Client: My target is an ImmA/IrrE family metallo-endopeptidase from Rothia dentocariosa, possibly just one domain, and my binder is an antibody Fv.

Target: MLYNPWQHAKALGMRIIERDFTDDNILGLYLGKGAIALNSSMTYPVARCILAHEIVHAEKHHEPGTGNQHPAWVAYIERECDRIAALRLITADDLQRLADCPAYERGGGDSR

Starting design: VH: EVQLQESGTELVKPGASVKISCKASGYDFTDSPMHWVKQRPEQGLEWIGYITPYDDEIKYNEKFKVKATLTADQSSSTAYMQLNSLTSEDSAVYFCKRLQLEEGNRDYWGQGTTLTVSS VL: DIELTQSPSSLSASLGGKVTITCKASQDIRNRLGWYQHKPGKGPRLLIHYYSSLAPGIPSRFRGSGSGRDYSFSISNLEGGDIATYYCLQFRNGYTFGGGTKLEIK

Predicted structure:
């Protein structure tokens, strides 16, 4: 059936926190240590896509303030997370809905 | 089976304070903000503020910033709203509420707490 | 800081009919608008999230539309159970309810 990222996150021991973001263009953020924040104002279809993306960050241990901060590398990492999430979200019945998922800038790159 | 259970009806004197509670069950209390809403027949619904129990982040409607104080106790899964310097304008029904993304934006409300400020 | 002007303040309509309620924001709210139903003795109930998305269990005879500052909410095939007060809520910046619309059905 359809991929359920909430069930997936629970199976991985991840924590999902819904919250208001001051910048309402931020839809989701990997907080590190298995915690994911989601913008509480999203619709369910959008939230499903965003959560799937953030789970990939958590699985790959993209901890805030770590790793290569070069813009090209950060862009590569975000595209890779999108690609993996899309593979999980895709079914024959979901192709149109997946085309509607927003591509967004992640605010979770905590550059130093 | 998300439930929000508020404290019961309160009758208080002008100038006093009251603390209204909202006990959450059926989900992890720290997963989402708890909002507070005031309802009066002639003024309708007014948003008071929210608290995010995960890290105690609070946002107030400016109108209520002095009147109300929001807190949360993670260990008891309970949100609180204290109202100070009560006047007759504070007589109202007060609701706690949350929105849940996982199940298609389900909205959950407490049963309401009726506050009557009377001399 | 964002104000909502909800119109009309009251309405009367027939069973099986259709009503439309409008909500105008003082500034662009980028579709961050919900619609609520409130009956005496109960907590409010979310009908429409994010200007047009039906909440779970809400029948499709409830509809939301709009953009920018101007939003509409309609109820088709009115039933006796629709007697209530209806509110819009913006959540672009802070949270603000509209003034409400009391619906009566004859």
């Amino acid at each position: 059936m359809l991929y359920n990222p909430w069930q997936h996150a629970k199976a991985l021991g991840m924590r999902i926190i819904e919250r208001d973001f001051t910048d309402d263009n931020i839809l989701g953020l990997y907080l590190g240590k298995g915690a994911i924040a989601l913008n509480s104002s999203m619709t369910y279809p959008v939230a499903r896509c965003i959560l799937a993306h953030e789970i990939v960050h958590a699985e790959k241990h993209h901890e805030p303030g770590t790793g290569n901060q070069h813009p090209a590398w950060v862009a590569y990492i975000e595209r890779e997370c999108d690609r993996i999430a899309a593979l999980r979200l895709i079914t024959a019945d979901d192709l149109q809905r997946l085309a509607d998922c927003p591509a967004y800038e992640r605010g979770g790159g905590d550059s130093r | 089976e998300v439930q929000l259970q508020e404290s019961g009806t309160e009758l208080v004197k002008p100038g006093a304070s009251v603390k209204i509670s909202c006990k959450a069950s059926g989900y992890d209390f720290t997963d989402s903000p708890m909002h507070w809403v005031k309802q009066r027949p002639e003024q309708g619904l007014e948003w008071i503020g929210y608290i995010t129990p995960y890290d105690d982040e609070i946002k107030y409607n400016e109108k209520f910033k002095v009147k109300a104080t929001l807190t949360a106790d993670q260990s008891s899964s309970t949100a609180y709203m204290q109202l100070n310097s009560l006047t007759s304008e504070d007589s109202a029904v007060y609701f706690c509420k949350r929105l849940q993304l996982e199940e298609g934006n389900r909205d959950y409300w407490g049963q309401g707490t009726t506050l009557t400020v009377s001399s | 800081d964002i104000e909502l002007t909800q119109s009309p303040s009251s309405l009367s309509a027939s069973l099986g009919g259709k009503v439309t309620i409008t909500c105008k924001a003082s500034q662009d709210i980028r579709n961050r608008l919900g619609w609520y139903q409130h009956k005496p003795g109960k907590g409010p109930r979310l009908l429409i999230h994010y200007y047009s998305s039906l909440a779970p269990g809400i029948p499709s005879r409830f509809r939301g539309s709009g953009s920018g500052r101007d939003y509409s909410f309609s109820i088709s095939n009115l039933e006796g159970g629709d007697i209530a007060t209806y509110y819009c809520l913006q959540f672009r910046n802070g949270y603000t309810f509209g003034g409400g619309t009391k619906l009566e059905i004859k």

How does it sit?

Consultant: The structures and binding effects here are all computed predictions, with nothing measured. Numbering runs sequentially along each chain.

The heavy chain lies along a target strand. Heavy Asp28 and Asp31 pair with its Arg15, heavy Asp55 and Glu57 with its Arg19, and the backbones of heavy Asp31 and Leu101 hydrogen-bond to its Glu18. Light Arg30, Arg32 and Arg92 surround Asp24 in a target loop, while both chains meet another target loop, Ser40 to Thr43.

Client: What does heavy Q100I do?

Consultant: It is predicted to be beneficial and becomes the baseline. In CDR-H3, glutamine and isoleucine alike only graze target Glu18, so contacts don't explain the gain.

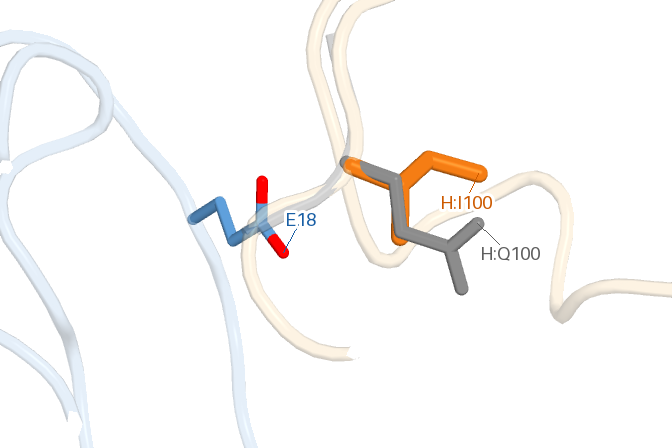
Heavy Q100I beside target Glu18, with the old side chain gray, the new one orange and target residues blue. Dashes in these pictures mark polar contacts in a single prediction; some don't hold up in repeat predictions, and the text doesn't count them.

Client: How about heavy E102P with light Y95I?

Consultant: Predicted binding is greatly reduced. Heavy Glu102 rests against Trp6 on a target helix, and light Tyr95 brushes target Asp20. Neither replacement keeps a steady contact, and the pose shifts. Proline may distort CDR-H3, but this trial cannot separate the mutations.

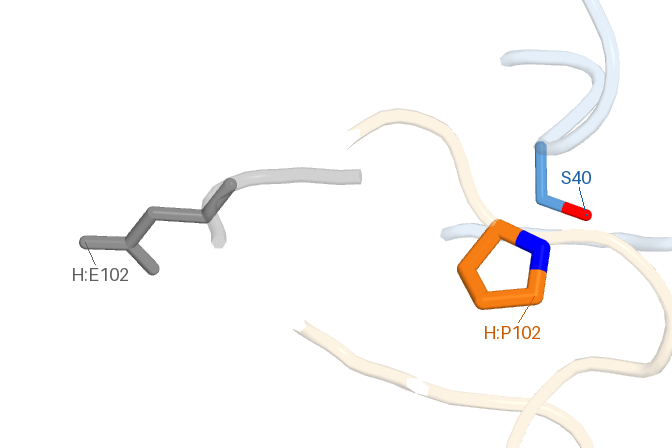
Heavy E102P with target Ser40, the old binder overlaid on the new pose.

Client: And heavy S32Y with light R30H?

Consultant: That is expected to be a weaker binder. Heavy Tyr32 lies against target Glu18, as serine does. In CDR-L1, histidine gives up arginine's salt bridge to target Asp24 and hydrogen bond to Asn25. Being shorter and mostly uncharged, it plausibly suits this acidic spot less well.

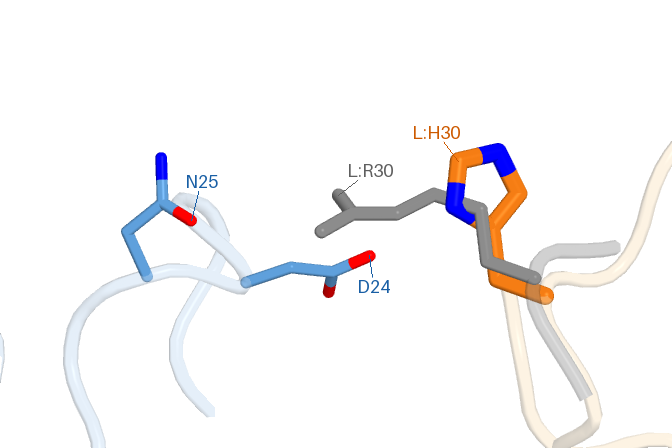
Light R30H with target Asp24 and Asn25.

Client: What happens with heavy P33R?

Consultant: It is predicted to be deleterious. In CDR-H1, proline sits against target Glu18; arginine adds hydrogen bonds to Glu18 and Ser40 and a salt bridge to Asp20. However, heavy Leu101 loses its backbone bond to Glu18, and heavy Tyr50 its packing against Asp20. The long side chain may disrupt more than it contributes.

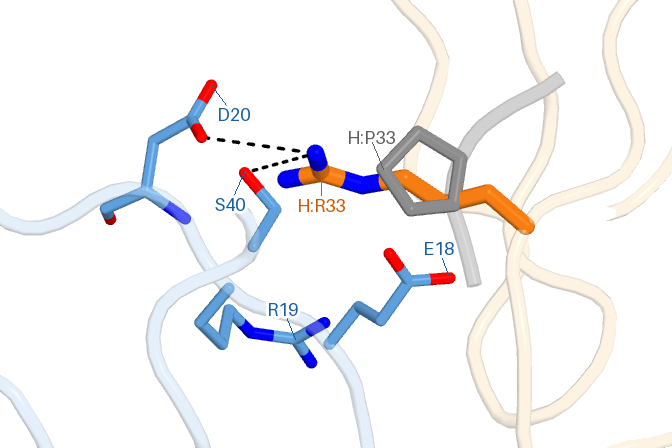
Heavy P33R with target Glu18, Arg19, Asp20 and Ser40.

Client: What about heavy Y54F?

Consultant: Predicted binding is essentially unchanged, so tyrosine stays. This CDR-H2 ring keeps its contact with target Ile17, though not Arg15, suggesting the hydroxyl is dispensable.

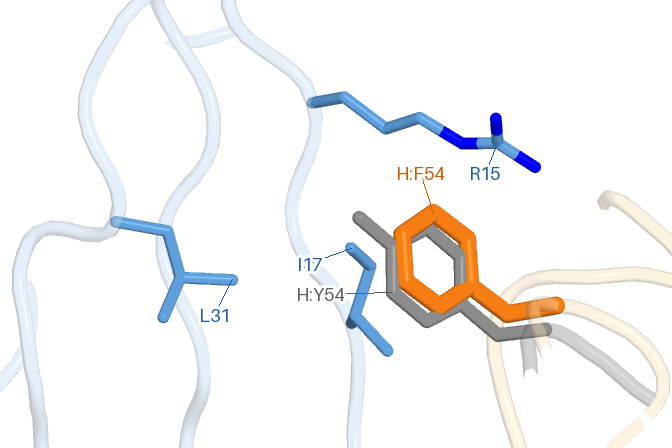
Heavy Y54F with target Arg15, Ile17 and Leu31.

Client: How do heavy D31N and light F91H fare?

Consultant: Predicted binding is improved, and both join the baseline. Heavy Asn31 trades a salt bridge to target Arg15 for a hydrogen bond, keeping its backbone bond to Glu18. In CDR-L3, phenylalanine simply rests on target Ser41, whereas histidine also hydrogen-bonds to it. A polar ring plausibly suits serine, though either mutation could supply the gain.

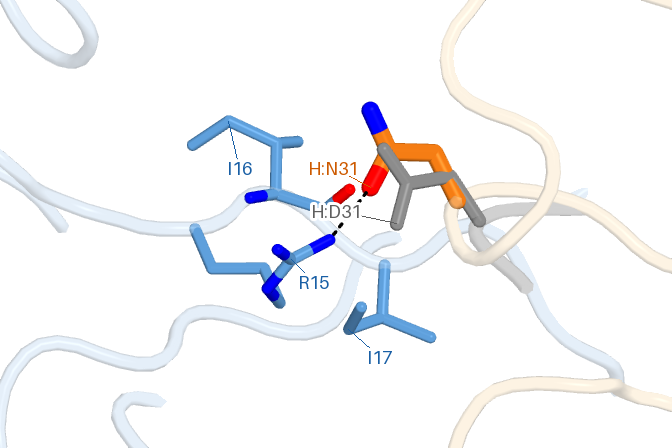
Heavy D31N with target Arg15, Ile16 and Ile17.

Client: And heavy E102Y with light R32K?

Consultant: The model makes this far less likely to bind. Heavy Tyr102 still contacts target Trp6. Light Lys32 keeps the salt bridge to target Asp24 but loses arginine's hydrogen bond to that residue's backbone. Arginine's broader bonding group may matter, as may the charge at heavy 102.

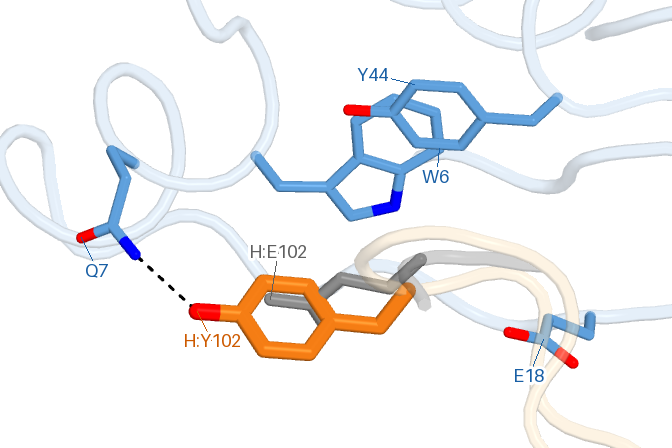
Heavy E102Y with target Trp6, Gln7, Glu18 and Tyr44.

Client: What comes of heavy N31G with heavy P33N?

Consultant: This is expected to be a stronger binder, and both mutations carry forward. Heavy Gly31 drops the hydrogen bond to target Arg15 but keeps the backbone pairing with Glu18. Heavy Asn33, like proline, only skims the strand. Meanwhile heavy Thr30 bonds to target Arg15, heavy Thr52 meets Arg19 and heavy Tyr54 reaches Leu31. A more flexible CDR-H1 may let its neighbors settle.

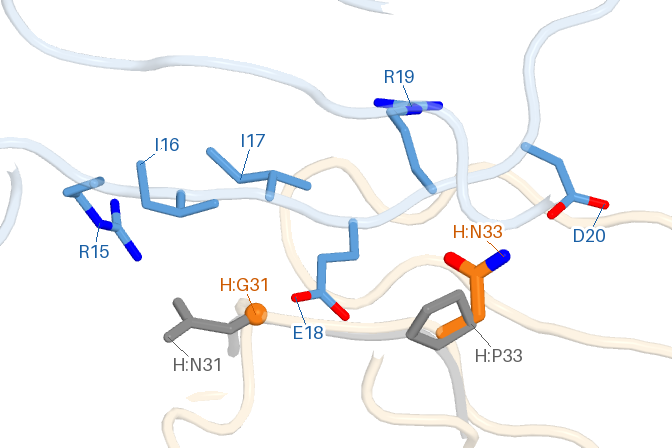
Heavy N31G and P33N along target Arg15 to Asp20.

Client: How about heavy N33W with heavy D55N?

Consultant: The pair is predicted to be strongly deleterious. Tryptophan gains hydrogen bonds to target Glu18 and lies across Glu18 to Asp20, but neutral Asn55 loses the salt bridge to target Arg19. Heavy Tyr50, Thr52 and Tyr54 also shed contacts. Crowding, lost charge or both could be responsible.

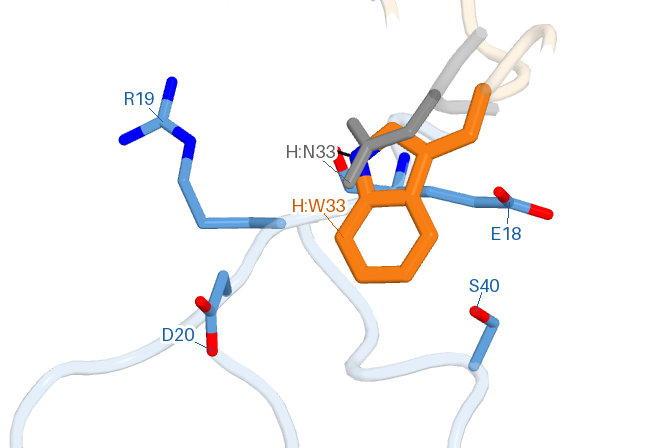
Heavy N33W with target Glu18, Arg19, Asp20 and Ser40.

Client: And heavy L101I with light H91Y?

Consultant: They are predicted to be neutral, so the baseline stands. Isoleucine keeps the backbone bond to target Glu18 and packing against Glu18 and Met42, exchanging Ala47 for Ser40 and Tyr44. Light Tyr91 touches target Ser41 without histidine's hydrogen bond, and light Arg30 loses its bridge to target Asp24. These losses seem tolerated or offset.

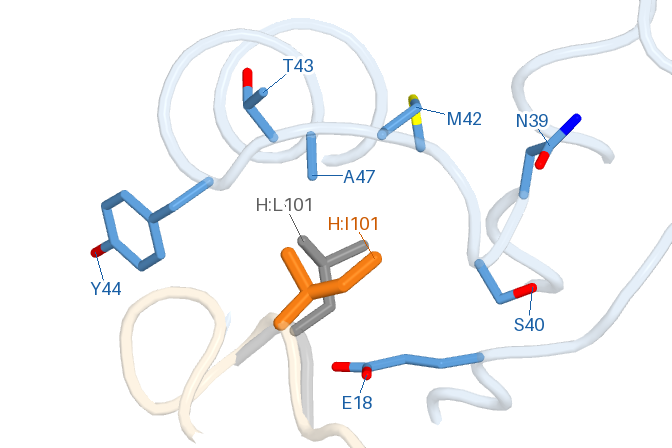
Heavy L101I with target Glu18, Ser40, Met42, Tyr44 and Ala47.

Client: What do heavy D55Q and heavy G104I do?

Consultant: Predicted binding falls sharply. Glutamine loses aspartate's salt bridge to target Arg19 and finds no steady partner. Isoleucine, like glycine, hardly reaches target Tyr44. The missing charge is again a suspect, though isoleucine could also strain CDR-H3.

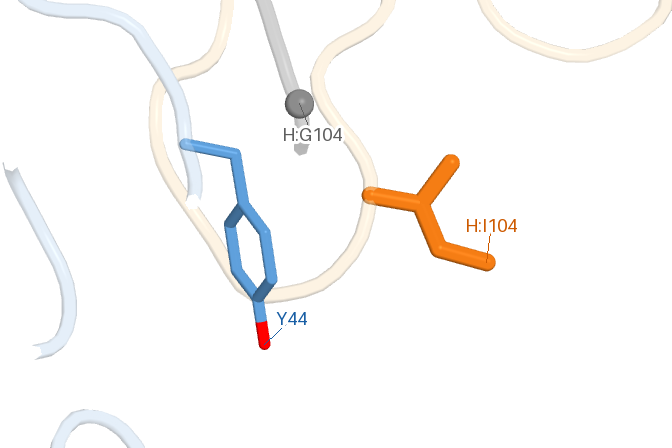
Heavy G104I beside target Tyr44.

Client: What about heavy Y54M with light R30Y?

Consultant: Expect a much weaker binder. Heavy Met54 retains target Arg15 and Ile17 but loses Leu31. Light Tyr30 merely brushes target Asp24, without arginine's salt bridge or its bond to Asn25. Both hydrophobic packing and charge pairing suffer, and either may account for the drop.

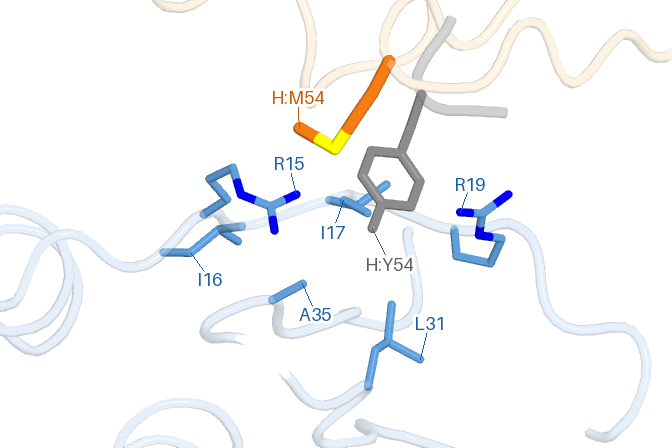
Heavy Y54M with target Arg15, Ile17, Leu31 and neighbors.

Client: And heavy T30W with heavy Y54L?

Consultant: By the model, binding is far less likely. Tryptophan replaces threonine's hydrogen bond to target Arg15 with packing against Arg15 and Ile17. Leucine keeps Ile17 but loses tyrosine's contacts with Arg15 and Leu31. The patch may prefer a ring at heavy 54, although tryptophan's bulk clouds that inference.

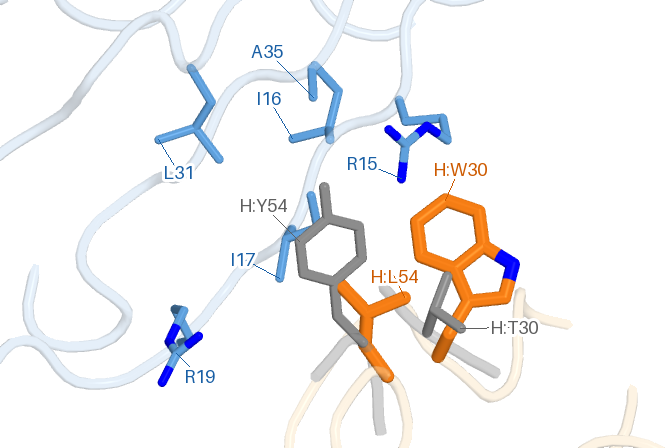
Heavy T30W and Y54L with target Arg15, Ile17, Leu31 and neighbors.

Client: How does heavy N33E with light H91Y fare?

Consultant: Predicted binding is greatly reduced. Glutamate hydrogen-bonds to target Ser40 and the backbone of Asp20, but brings negative charge near Glu18 and Asp20. Light Tyr91 again lacks the bond to target Ser41, and light Arg32 loses its bridge to target Asp24. Since H91Y appears in an earlier neutral pair, glutamate is the likelier cause.

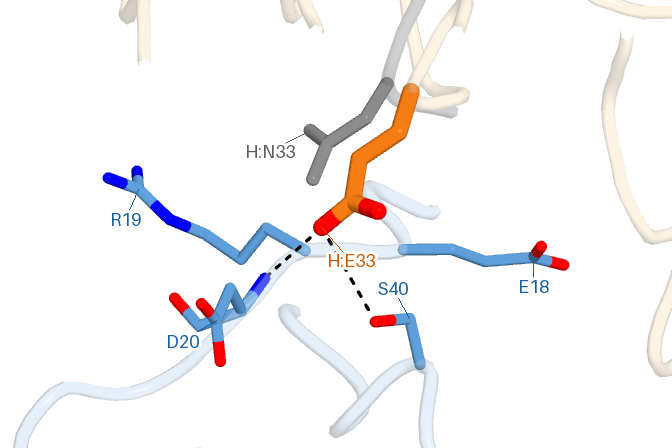
Heavy N33E with target Glu18, Arg19, Asp20 and Ser40.

Client: What about heavy D55S with light R32N?

Consultant: The combination is predicted to be deleterious. Heavy Ser55 loses the salt bridge to target Arg19, while light Asn32 loses both the salt bridge and the backbone bond to target Asp24. Short, neutral side chains appear to be poor partners for these charges.

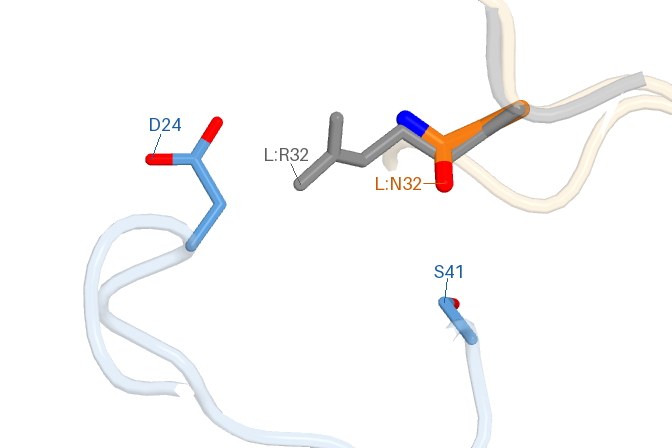
Light R32N with target Asp24 and Ser41.

Client: And heavy D28Q with heavy G31H?

Consultant: Predicted binding is about the same, and neither is kept. Heavy 28 goes from grazing target Arg15 to no steady contact. Histidine preserves the backbone pairing and adds bonds to target Ile16 and Glu18, while heavy Thr30 loses its bond to target Arg15. Gains and losses may cancel.

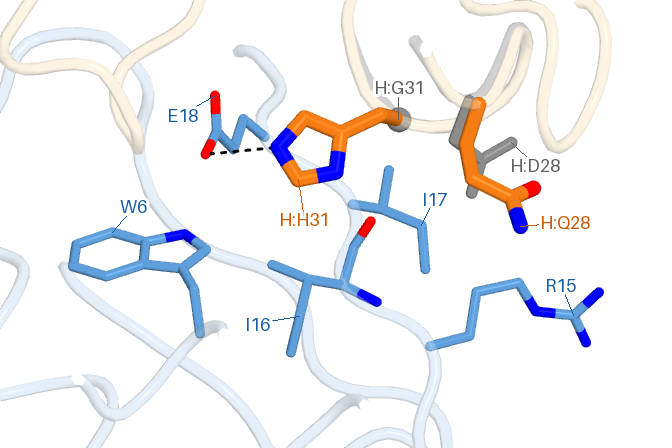
Heavy D28Q and G31H with target Trp6 and Arg15 to Glu18.

Client: What does heavy G104N do?

Consultant: It is predicted to be neutral, so glycine stays. Asparagine lies against target Tyr44, which glycine scarcely reaches, but that contact apparently adds little.

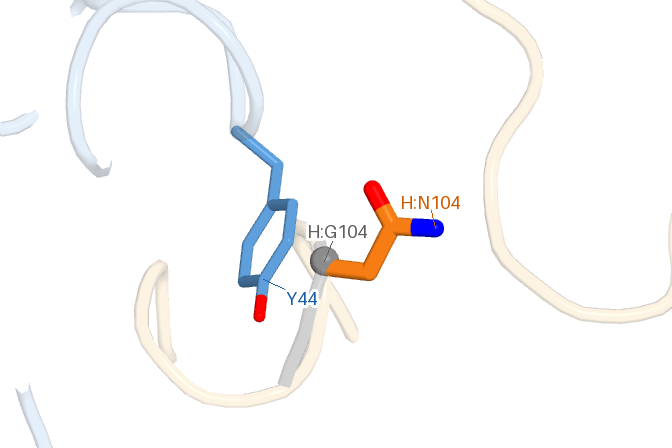
Heavy G104N beside target Tyr44.

Client: How about heavy T30V with light R30S?

Consultant: This is less likely to bind, by the model. Valine touches target Arg15 but lacks threonine's hydroxyl for hydrogen bonding. Light Ser30 loses hold of target Asp24 and Asn25. Either loss could matter, and heavy Asp28's new salt bridge to target Arg15 seems insufficient compensation.

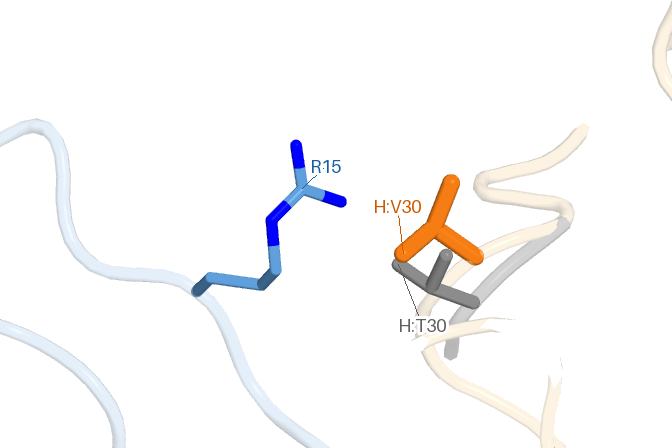
Heavy T30V beside target Arg15.

Client: Which design is best overall?

Consultant: The one carrying heavy Q100I, D31G and P33N with light F91H. Its predicted binding is greatly improved over the start, and the interface is modelled with confidence.

Final design: VH: EVQLQESGTELVKPGASVKISCKASGYDFTGSNMHWVKQRPEQGLEWIGYITPYDDEIKYNEKFKVKATLTADQSSSTAYMQLNSLTSEDSAVYFCKRLILEEGNRDYWGQGTTLTVSS VL: DIELTQSPSSLSASLGGKVTITCKASQDIRNRLGWYQHKPGKGPRLLIHYYSSLAPGIPSRFRGSGSGRDYSFSISNLEGGDIATYYCLQHRNGYTFGGGTKLEIK

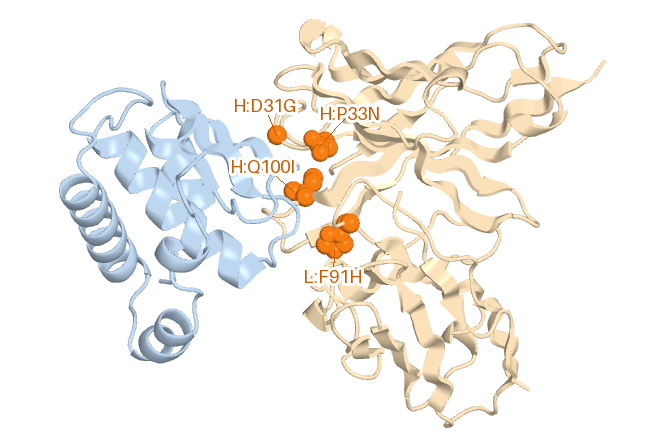
The final complex, target pale blue and binder pale orange, with side chains that differ from the start as orange spheres.

Client: So what does this target want from a binder?

Consultant: The predictions favor matching its charges: heavy Asp55 and Glu57 opposite target Arg19, and light Arg30, Arg32 and Arg92 around target Asp24. Every trial replacing heavy Asp55, light Arg30 or light Arg32 lowers predicted binding, though always alongside another mutation. Heavy Glu57 and light Arg92 are untested.

Along the target strand, they favor backbone bonds from heavy 31 and 101 to Glu18, an aromatic ring at heavy 54 over Ile17, and probably a small hydrogen-bonding residue at heavy 30 for Arg15. Heavy 101 suits leucine or isoleucine against target Met42, and light 91 suits histidine against target Ser41, though tyrosine can be tolerated. Isoleucine is favored at heavy 100 for reasons that remain unclear. Heavy Glu102, which meets target Trp6 and Lys10 in the final model, seems worth keeping.

The predictions argue against bulky or charged side chains at heavy 33, where arginine, tryptophan and glutamate all add contacts yet appear in designs expected to bind more weakly. Avoid gaining a new contact at the expense of the surrounding fit.